# Fitting an antibody to a DUF2093 domain-containing protein

An arginine near the N terminus of our target, a DUF2093 domain-containing protein, reaches in among acidic side chains from both chains of an antibody Fv. Around it, the site consists of a flexible-looking, glycine-rich loop and parts of several strands. All structures and binding changes here come from computation, with nothing measured at the bench.

Target sequence: MNRFEGSGNREAKIRYLDGDFQIVLPGSHVTCATSGKLIPLDELRYWSVARQEPYADAEASFEGDKRAGILPNQRR

Starting design: VH: EVQLQQSGTVLARPGASVKMSCEASGYDFTYAEMHWVKQRPGQGLEWIGAIYPYDGKTSYIQKFKGKAKLTAVTSTTSVYMELSSLTNEDSAVYYCTLEIGSQGFAYWGQGTLVTVSA VL: EIVLTQSPVTLSVTPGDSVSLSCRASRDVELDLHWFQQTSHESPRLLIKYAEILQSGIPSRFSGSGSGTDFTLSINSVETEDFGMYFCQQDFDLPITFGGGTKLEIK

Computed backbone of the complex, before any changes:
Amino acid sequence: MNRFEGSGNREAKIRYLDGDFQIVLPGSHVTCATSGKLIPLDELRYWSVARQEPYADAEASFEGDKRAGILPNQRR
Amino acid sequence: EVQLQQSGTVLARPGASVKMSCEASGYDFTYAEMHWVKQRPGQGLEWIGAIYPYDGKTSYIQKFKGKAKLTAVTSTTSVYMELSSLTNEDSAVYYCTLEIGSQGFAYWGQGTLVTVSA
Amino acid sequence: EIVLTQSPVTLSVTPGDSVSLSCRASRDVELDLHWFQQTSHESPRLLIKYAEILQSGIPSRFSGSGSGTDFTLSINSVETEDFGMYFCQQDFDLPITFGGGTKLEIK
Repeated sequence: MNRFEGSGNREAKIRYLDGDFQIVLPGSHVTCATSGKLIPLDELRYWSVARQEPYADAEASFEGDKRAGILPNQRR
Repeated sequence: EVQLQQSGTVLARPGASVKMSCEASGYDFTYAEMHWVKQRPGQGLEWIGAIYPYDGKTSYIQKFKGKAKLTAVTSTTSVYMELSSLTNEDSAVYYCTLEIGSQGFAYWGQGTLVTVSA
Repeated sequence: EIVLTQSPVTLSVTPGDSVSLSCRASRDVELDLHWFQQTSHESPRLLIKYAEILQSGIPSRFSGSGSGTDFTLSINSVETEDFGMYFCQQDFDLPITFGGGTKLEIK
């Protein structure tokens, strides 16, 4: 159900899967979890299934992993 | 750094109105939903409603329709909540909380205490 | 409106005990259930999003499980800073609702 009926340019609600994503609520974009940048859905390429987080680019994705403590140097 | 700074404690009489604020920083204010939550002393959390600053659209739980009014001011990245026709039942802490990117309510203001007494 | 029922209402434990807190939804909320901690006089703190995803900065002794209508928050080896209130919250459908809370207190 749409929280703001009739609202335009809304953020989509997405469920992230391995190799794909499922649109739960329609929208024009998502928000990068580490940089805060808006990502149009047709440009969305990077996400974490485990954290359910989208990322604007590979650098943002790497920062997401670093914050979650899954990088090798944080394990050491 | 995301921060939500709420306005200070309010002492009010029954029948009055109060307007409180939540000033936001550290994210794109326009495209993030701002939500409001009530907590009476020693009680649980009650969702009041939300505003989407992009177009000012609002959503409220039924009991707060006509009671609470949310507005957003983009130039100061602030959301306001006005509560009208105050009663003792309105004495509570009111939190603003932020949902960025469907990541849940990860950011909360410090709360505004409202005390309504005769 | 989706009602979230938390149990037990109060849970008294000794530091080092492991505990589980229950949240039951009146309708299927899929995975759209989140857990919060609130210690005295502070704002709620997000612990678990989407039933099982640990929020950044939350200790790994916290975990979540469940889907649909039955959800569990688990704390492995409770520490003194963990005492306080715990709430579940759903955003599957409007209005957004919270559970009544479980108080975790020292025995």

Numbering runs sequentially along each chain. Each design is made from, and compared with, the current lead, which is initially the starting design.

## 1. Heavy-chain Ser102 to Trp

Ser102, in CDR-H3, only grazes target Glu11 and Ala12. With Trp in its place, the design is predicted to bind far better and becomes the current lead. The indole packs against target Arg3, Lys13 and Leu25, and the residue hydrogen-bonds to the Glu11 backbone. Arginine and lysine have long aliphatic stems, so these side chains probably offer a nonpolar surface that serine cannot reach.

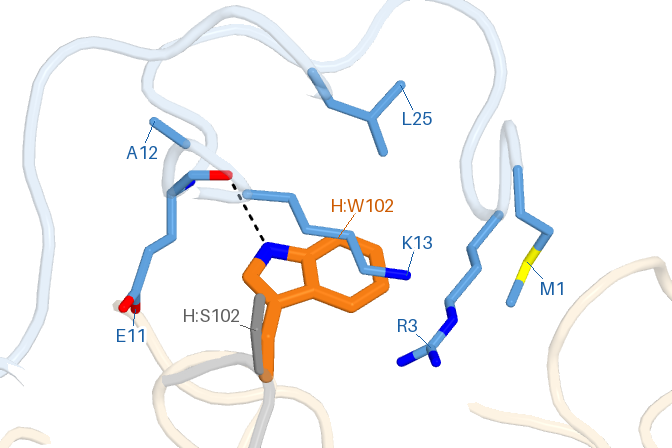
Heavy-chain Ser102 (old side chain, gray) to Trp (new, orange), with target residues including Arg3, Glu11, Lys13 and Leu25 in blue. Throughout, dashed lines are the polar contacts of just the one model drawn; the description keeps to bonds found in a majority of the models.

## 2. Heavy-chain Tyr31 to Asn, Tyr52 to Glu, Tyr54 to Glu and Gln103 to Tyr

On the target, Tyr31 touches Asn9 and Leu38, and Tyr54 touches Gly8 and Asn9. Tyr52 lies against Phe4, Ser7 and Arg10 and bonds to the Asn9 backbone, while Gln103 bonds to the Gln52 backbone.

The combination is predicted to be damaging. Asn31, Glu52 and Tyr103 find new hydrogen bonds, but Glu54 has no stable partner, and heavy-chain Glu33 loses its salt bridge to target Arg10. Lost aromatic packing may be the cost, though no one edit can be blamed.

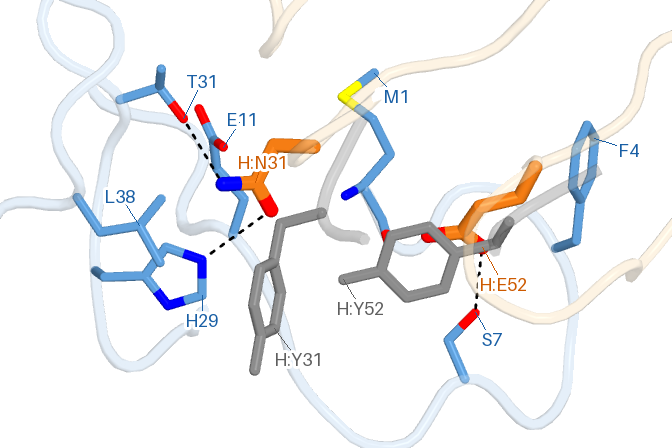
Heavy-chain Tyr52 to Glu and Tyr31 to Asn, with target Met1, Phe4, Ser7, Glu11, His29, Thr31 and Leu38.

## 3. Heavy-chain Trp102 to Thr

Trp102 rests on target Arg3, Lys13 and Leu25 and bonds to the Glu11 backbone. The Thr design is predicted to bind far worse. Like serine, threonine merely brushes target Glu11 and Ala12, and light-chain Tyr50 also loses touch with target Lys13. This supports the inference that the space needs a large side chain.

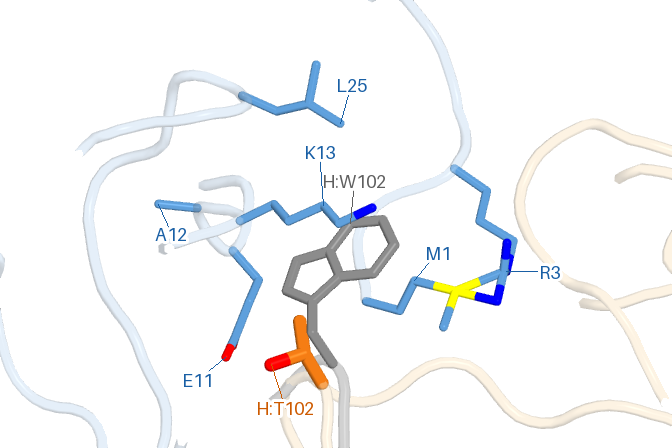
Heavy-chain Trp102 to Thr, with target Arg3, Glu11, Ala12, Lys13 and Leu25.

## 4. Heavy-chain Ile100 to Leu

Ile100 sits against target Thr31. Its replacement is predicted to be tolerated, with no real gain, so Ile stays. Leucine makes the same contact, suggesting that the exact branching matters little.

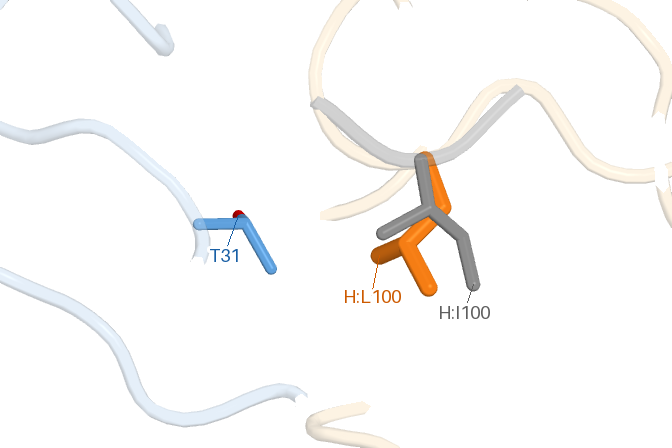
Heavy-chain Ile100 to Leu, beside target Thr31.

## 5. Heavy-chain Asp28 to Tyr, Glu33 to Asp and Gln103 to Tyr; light-chain Asp91 to Ile

Asp28 skims target Leu38, and Gln103 bonds to the target Gln52 backbone. Glu33 touches target Phe4 and pairs with Arg3 and Arg10, while light-chain Asp91 also pairs with Arg3.

Together these edits are predicted to be severely damaging. The complex cannot be modelled reliably, so new contacts are unknown. Weakening the acidic surroundings of target Arg3 is one possible cause.

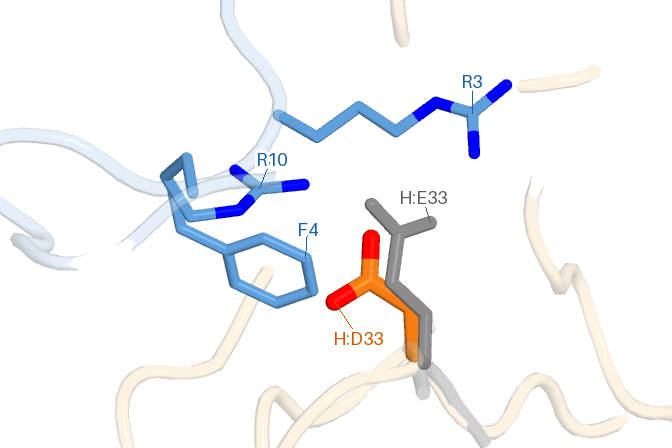
Heavy-chain Glu33 to Asp, laid onto the earlier design's pose, with target Arg3, Phe4 and Arg10.

## 6. Heavy-chain Asp55 to Asn

Asp55, in CDR-H2, touches and hydrogen-bonds to target Ser7. The Asn design is predicted to bind worse. Asn55 hardly reaches Ser7, and heavy-chain Lys57 loses its packing against target Gly6 and Ser7. A carboxylate is a stronger hydrogen-bond acceptor than an amide, which may explain the difference.

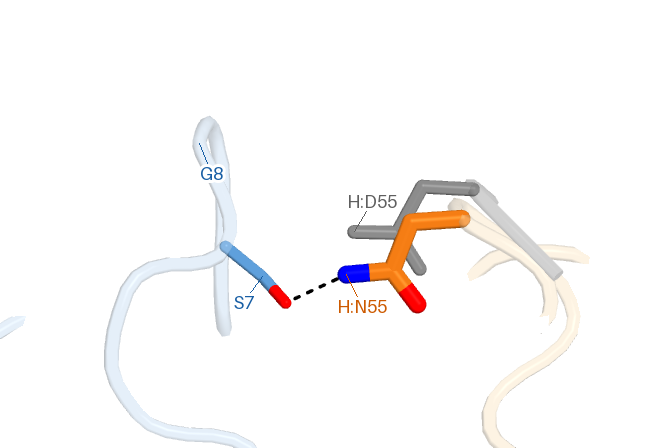
Heavy-chain Asp55 to Asn, with target Ser7 and Gly8.

## 7. Heavy-chain Gln103 to Val

Gln103 hydrogen-bonds to the backbone of target Gln52. Valine here is predicted to be highly damaging. It makes no lasting contact, presumably because it is short and has no polar group to take over the bond.

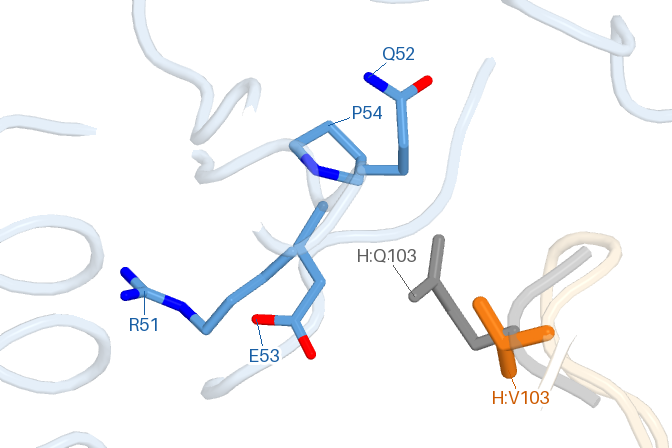
Heavy-chain Gln103 to Val, with target Arg51, Gln52, Glu53 and Pro54.

## 8. Light-chain Asp91 to Glu

Asp91, in CDR-L3, forms a salt bridge with target Arg3. Lengthening it is predicted to be tolerated, and the current lead stands. Glu91 keeps the bridge and adds some packing on Arg3, so either acid seems to serve.

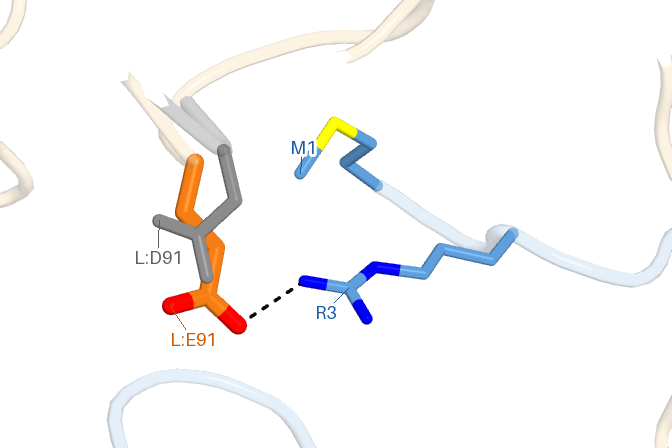
Light-chain Asp91 to Glu, with target Met1 and Arg3.

## 9. Heavy-chain Tyr52 to Asp

Tyr52 spans target Phe4, Ser7 and Arg10 and bonds to the Asn9 backbone. With Asp, the design is predicted to bind worse. Only the Phe4 contact survives at this position. Heavy-chain Glu33 also loses target Arg10, and heavy-chain Asp55 loses target Ser7, so the ring probably holds the loop in place for its neighbours.

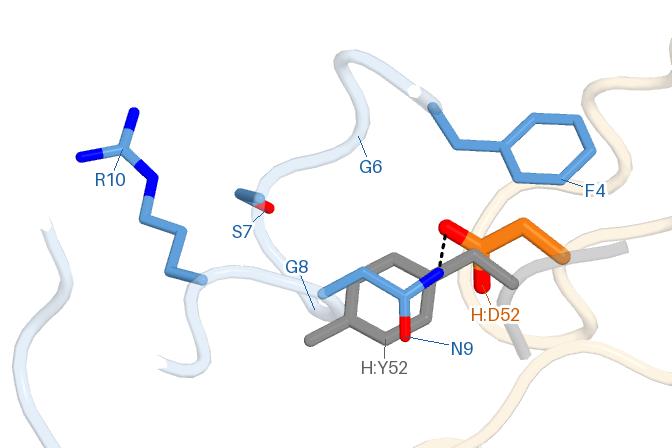
Heavy-chain Tyr52 to Asp, with target Phe4 and the stretch from Gly6 to Arg10.

## 10. Heavy-chain Gln103 to Trp

Gln103 still holds the backbone of target Gln52. Exchanging it for Trp is predicted to be damaging, though less so than Val. The indole lies against target Thr31, Cys32 and Ala33, and that packing apparently makes up only in part for the missing hydrogen bond.

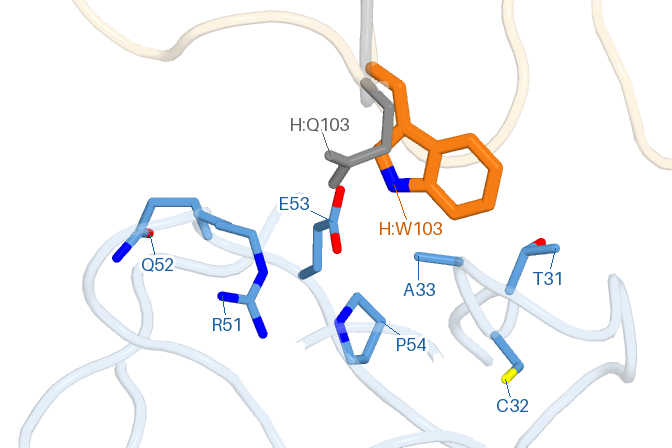
Heavy-chain Gln103 to Trp, with target Thr31 to Ala33 and Arg51 to Pro54.

## 11. Heavy-chain Ala106 to Gln

Ala106, in CDR-H3, has no stable contact with the target. The edit is predicted to be advantageous, and this design becomes the current lead. Gln106 has no stable contact either, but light-chain Lys49 and Ser56 gain hydrogen bonds to the backbones of target Arg51 and Arg67, respectively. The effect may be indirect, and the contacts do not show how it arises.

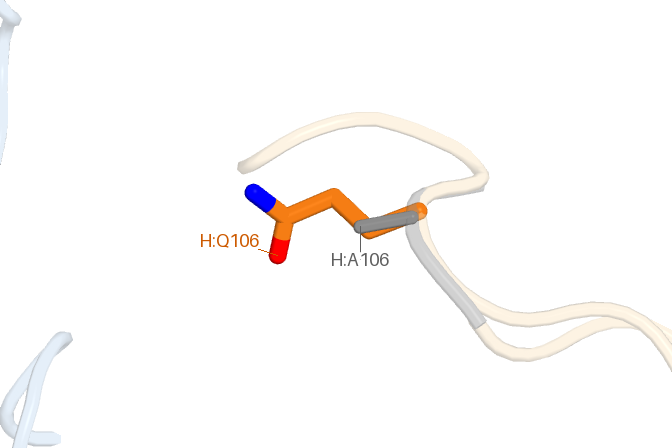
Heavy-chain Ala106 to Gln, with no target residue near enough to draw.

## 12. Heavy-chain Glu33 to Asp

Glu33 bridges to target Arg3 and Arg10 and touches Phe4. Shortening it is predicted to be tolerated, without displacing the current lead. Asp33 keeps Phe4 and Arg10 but lets go of Arg3, while heavy-chain Tyr52 gains a bond to the target Gly8 backbone. The lost bridge may be dispensable because other acids still engage Arg3.

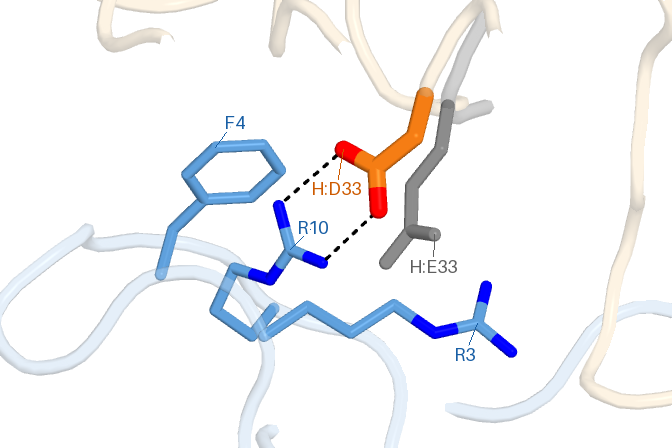
Heavy-chain Glu33 to Asp, with target Arg3, Phe4 and Arg10.

## 13. Heavy-chain Lys57 to Arg; light-chain Asp32 to Phe, Ile53 to Leu and Ser56 to Asp

Lys57 runs along target Phe4 to Ser7, bonding to the Glu5 and Gly6 backbones. Asp32 pairs with target Lys13, Ile53 touches target Arg51 and Gln52, and Ser56 bonds to the target Arg67 backbone.

This design is predicted to bind far worse, and no trustworthy structure of the complex emerges. Phenylalanine cannot keep the salt bridge to Lys13, but its share of the damage is unknown.

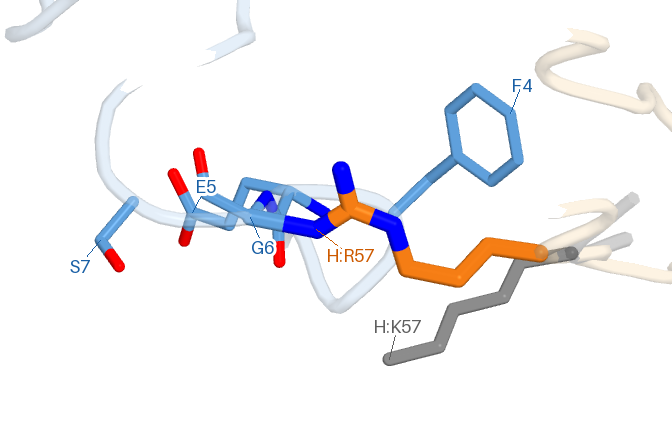
Heavy-chain Lys57 to Arg, with target Phe4, Glu5, Gly6 and Ser7.

## 14. Heavy-chain Tyr52 to Gln and Tyr54 to Leu; light-chain Asp91 to Gly and Phe92 to Gln

The tyrosines cover the target loop between Phe4 and Arg10, both bonding to Asn9. Asp91 pairs with target Arg3, and Phe92 grazes target Met1.

The set is predicted to be damaging. Gln52 keeps Phe4 and bonds to the Met1 backbone, Leu54 shifts to Arg10, Gly91 offers Arg3 only a backbone hydrogen bond, and Gln92 finds no partner. As in the other designs lacking Tyr52, heavy-chain Glu33 loses target Arg10. Both the disturbed loop and the missing acid could contribute.

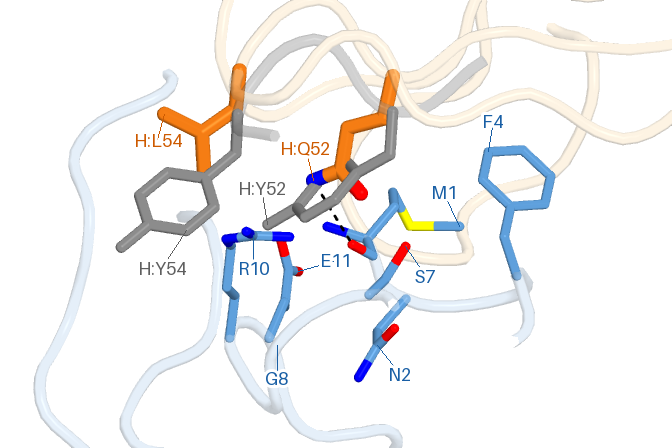
Heavy-chain Tyr52 to Gln and Tyr54 to Leu, with target Met1, Phe4, Ser7, Gly8 and Arg10.

## 15. Heavy-chain Tyr54 to Phe

Tyr54 lies on target Gly8 and Asn9 and hydrogen-bonds to Asn9. Removing its hydroxyl is predicted to be tolerated, and the current lead is unchanged. Phe54 loses the bond but keeps the packing, so the hydroxyl appears to add little.

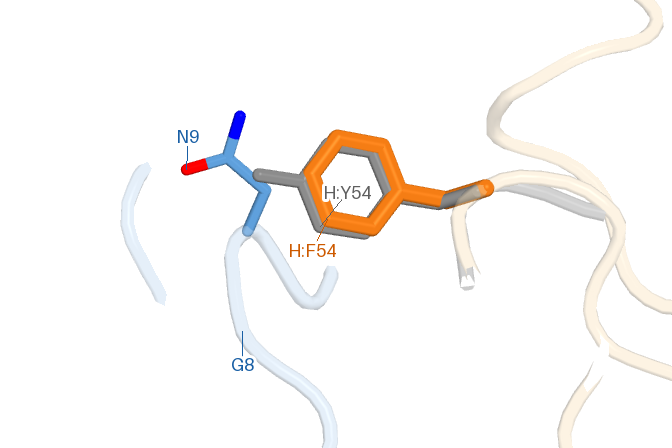
Heavy-chain Tyr54 to Phe, with target Gly8 and Asn9.

## 16. Heavy-chain Ala32 to Ser, Glu33 to Asp and Tyr54 to Phe; light-chain Ser56 to Asn

Ala32 has no stable target contact. Glu33 engages target Arg3, Phe4 and Arg10, Tyr54 meets target Gly8 and Asn9, and Ser56 bonds to the target Arg67 backbone.

The design is predicted to bind better and becomes the current lead. Asp33 and Phe54 behave as they do singly, Ser32 makes no stable contact, and Asn56 packs on Arg67 instead of bonding to it. Since Asp33 and Phe54 are each neutral alone, the gain may come from the other edits or from the combination; the contacts do not settle it.

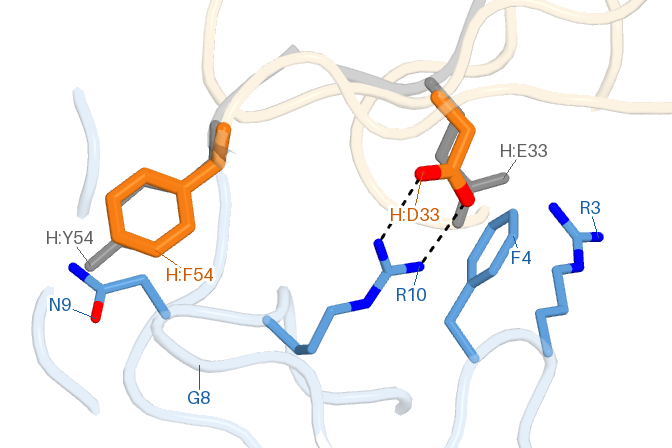
Heavy-chain Glu33 to Asp and Tyr54 to Phe, with target Arg3, Phe4, Gly8, Asn9 and Arg10.

## What this target wants from a binder

Design 16 is the best overall, and is predicted to bind far better than the start, with a confidently modelled interface. It carries heavy-chain Ser32, Asp33, Phe54, Trp102 and Gln106, plus light-chain Asn56.

Final design: VH: EVQLQQSGTVLARPGASVKMSCEASGYDFTYSDMHWVKQRPGQGLEWIGAIYPFDGKTSYIQKFKGKAKLTAVTSTTSVYMELSSLTNEDSAVYYCTLEIGWQGFQYWGQGTLVTVSA VL: EIVLTQSPVTLSVTPGDSVSLSCRASRDVELDLHWFQQTSHESPRLLIKYAEILQNGIPSRFSGSGSGTDFTLSINSVETEDFGMYFCQQDFDLPITFGGGTKLEIK

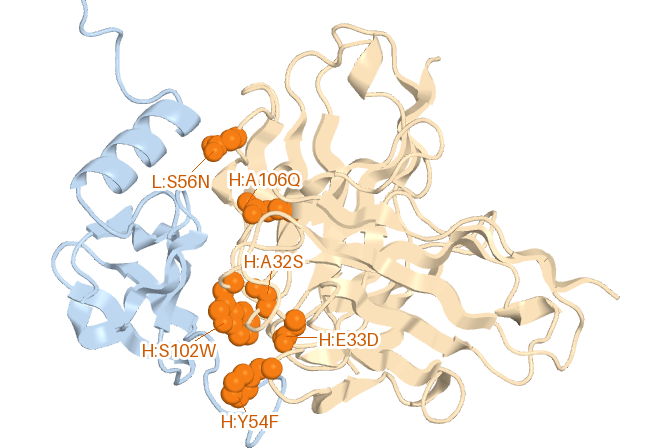
The final complex, with the target pale blue, the binder pale orange and side chains that differ from the start as orange spheres.

The predictions most clearly favor a large aromatic at heavy-chain 102, against target Arg3, Lys13 and Leu25. They also favor heavy-chain Tyr52 and Asp55 along the target's N-terminal loop, and heavy-chain Gln103 for the target Gln52 backbone. Acids meet the target's basic residues: heavy-chain Glu99 and light-chain Asp91 at Arg3, heavy-chain Asp33 at Arg10, and light-chain Asp32 at Lys13. Heavy-chain Gln106 is favored without direct contact.

There is predicted latitude for Asp or Glu at heavy-chain 33 and light-chain 91, Tyr or Phe at heavy-chain 54, and Ile or Leu at heavy-chain 100. In the heavy chain, the predictions argue against a small residue at 102, giving up the ring at 52, neutralizing 55, or trading the amide at 103 for a hydrophobic side chain.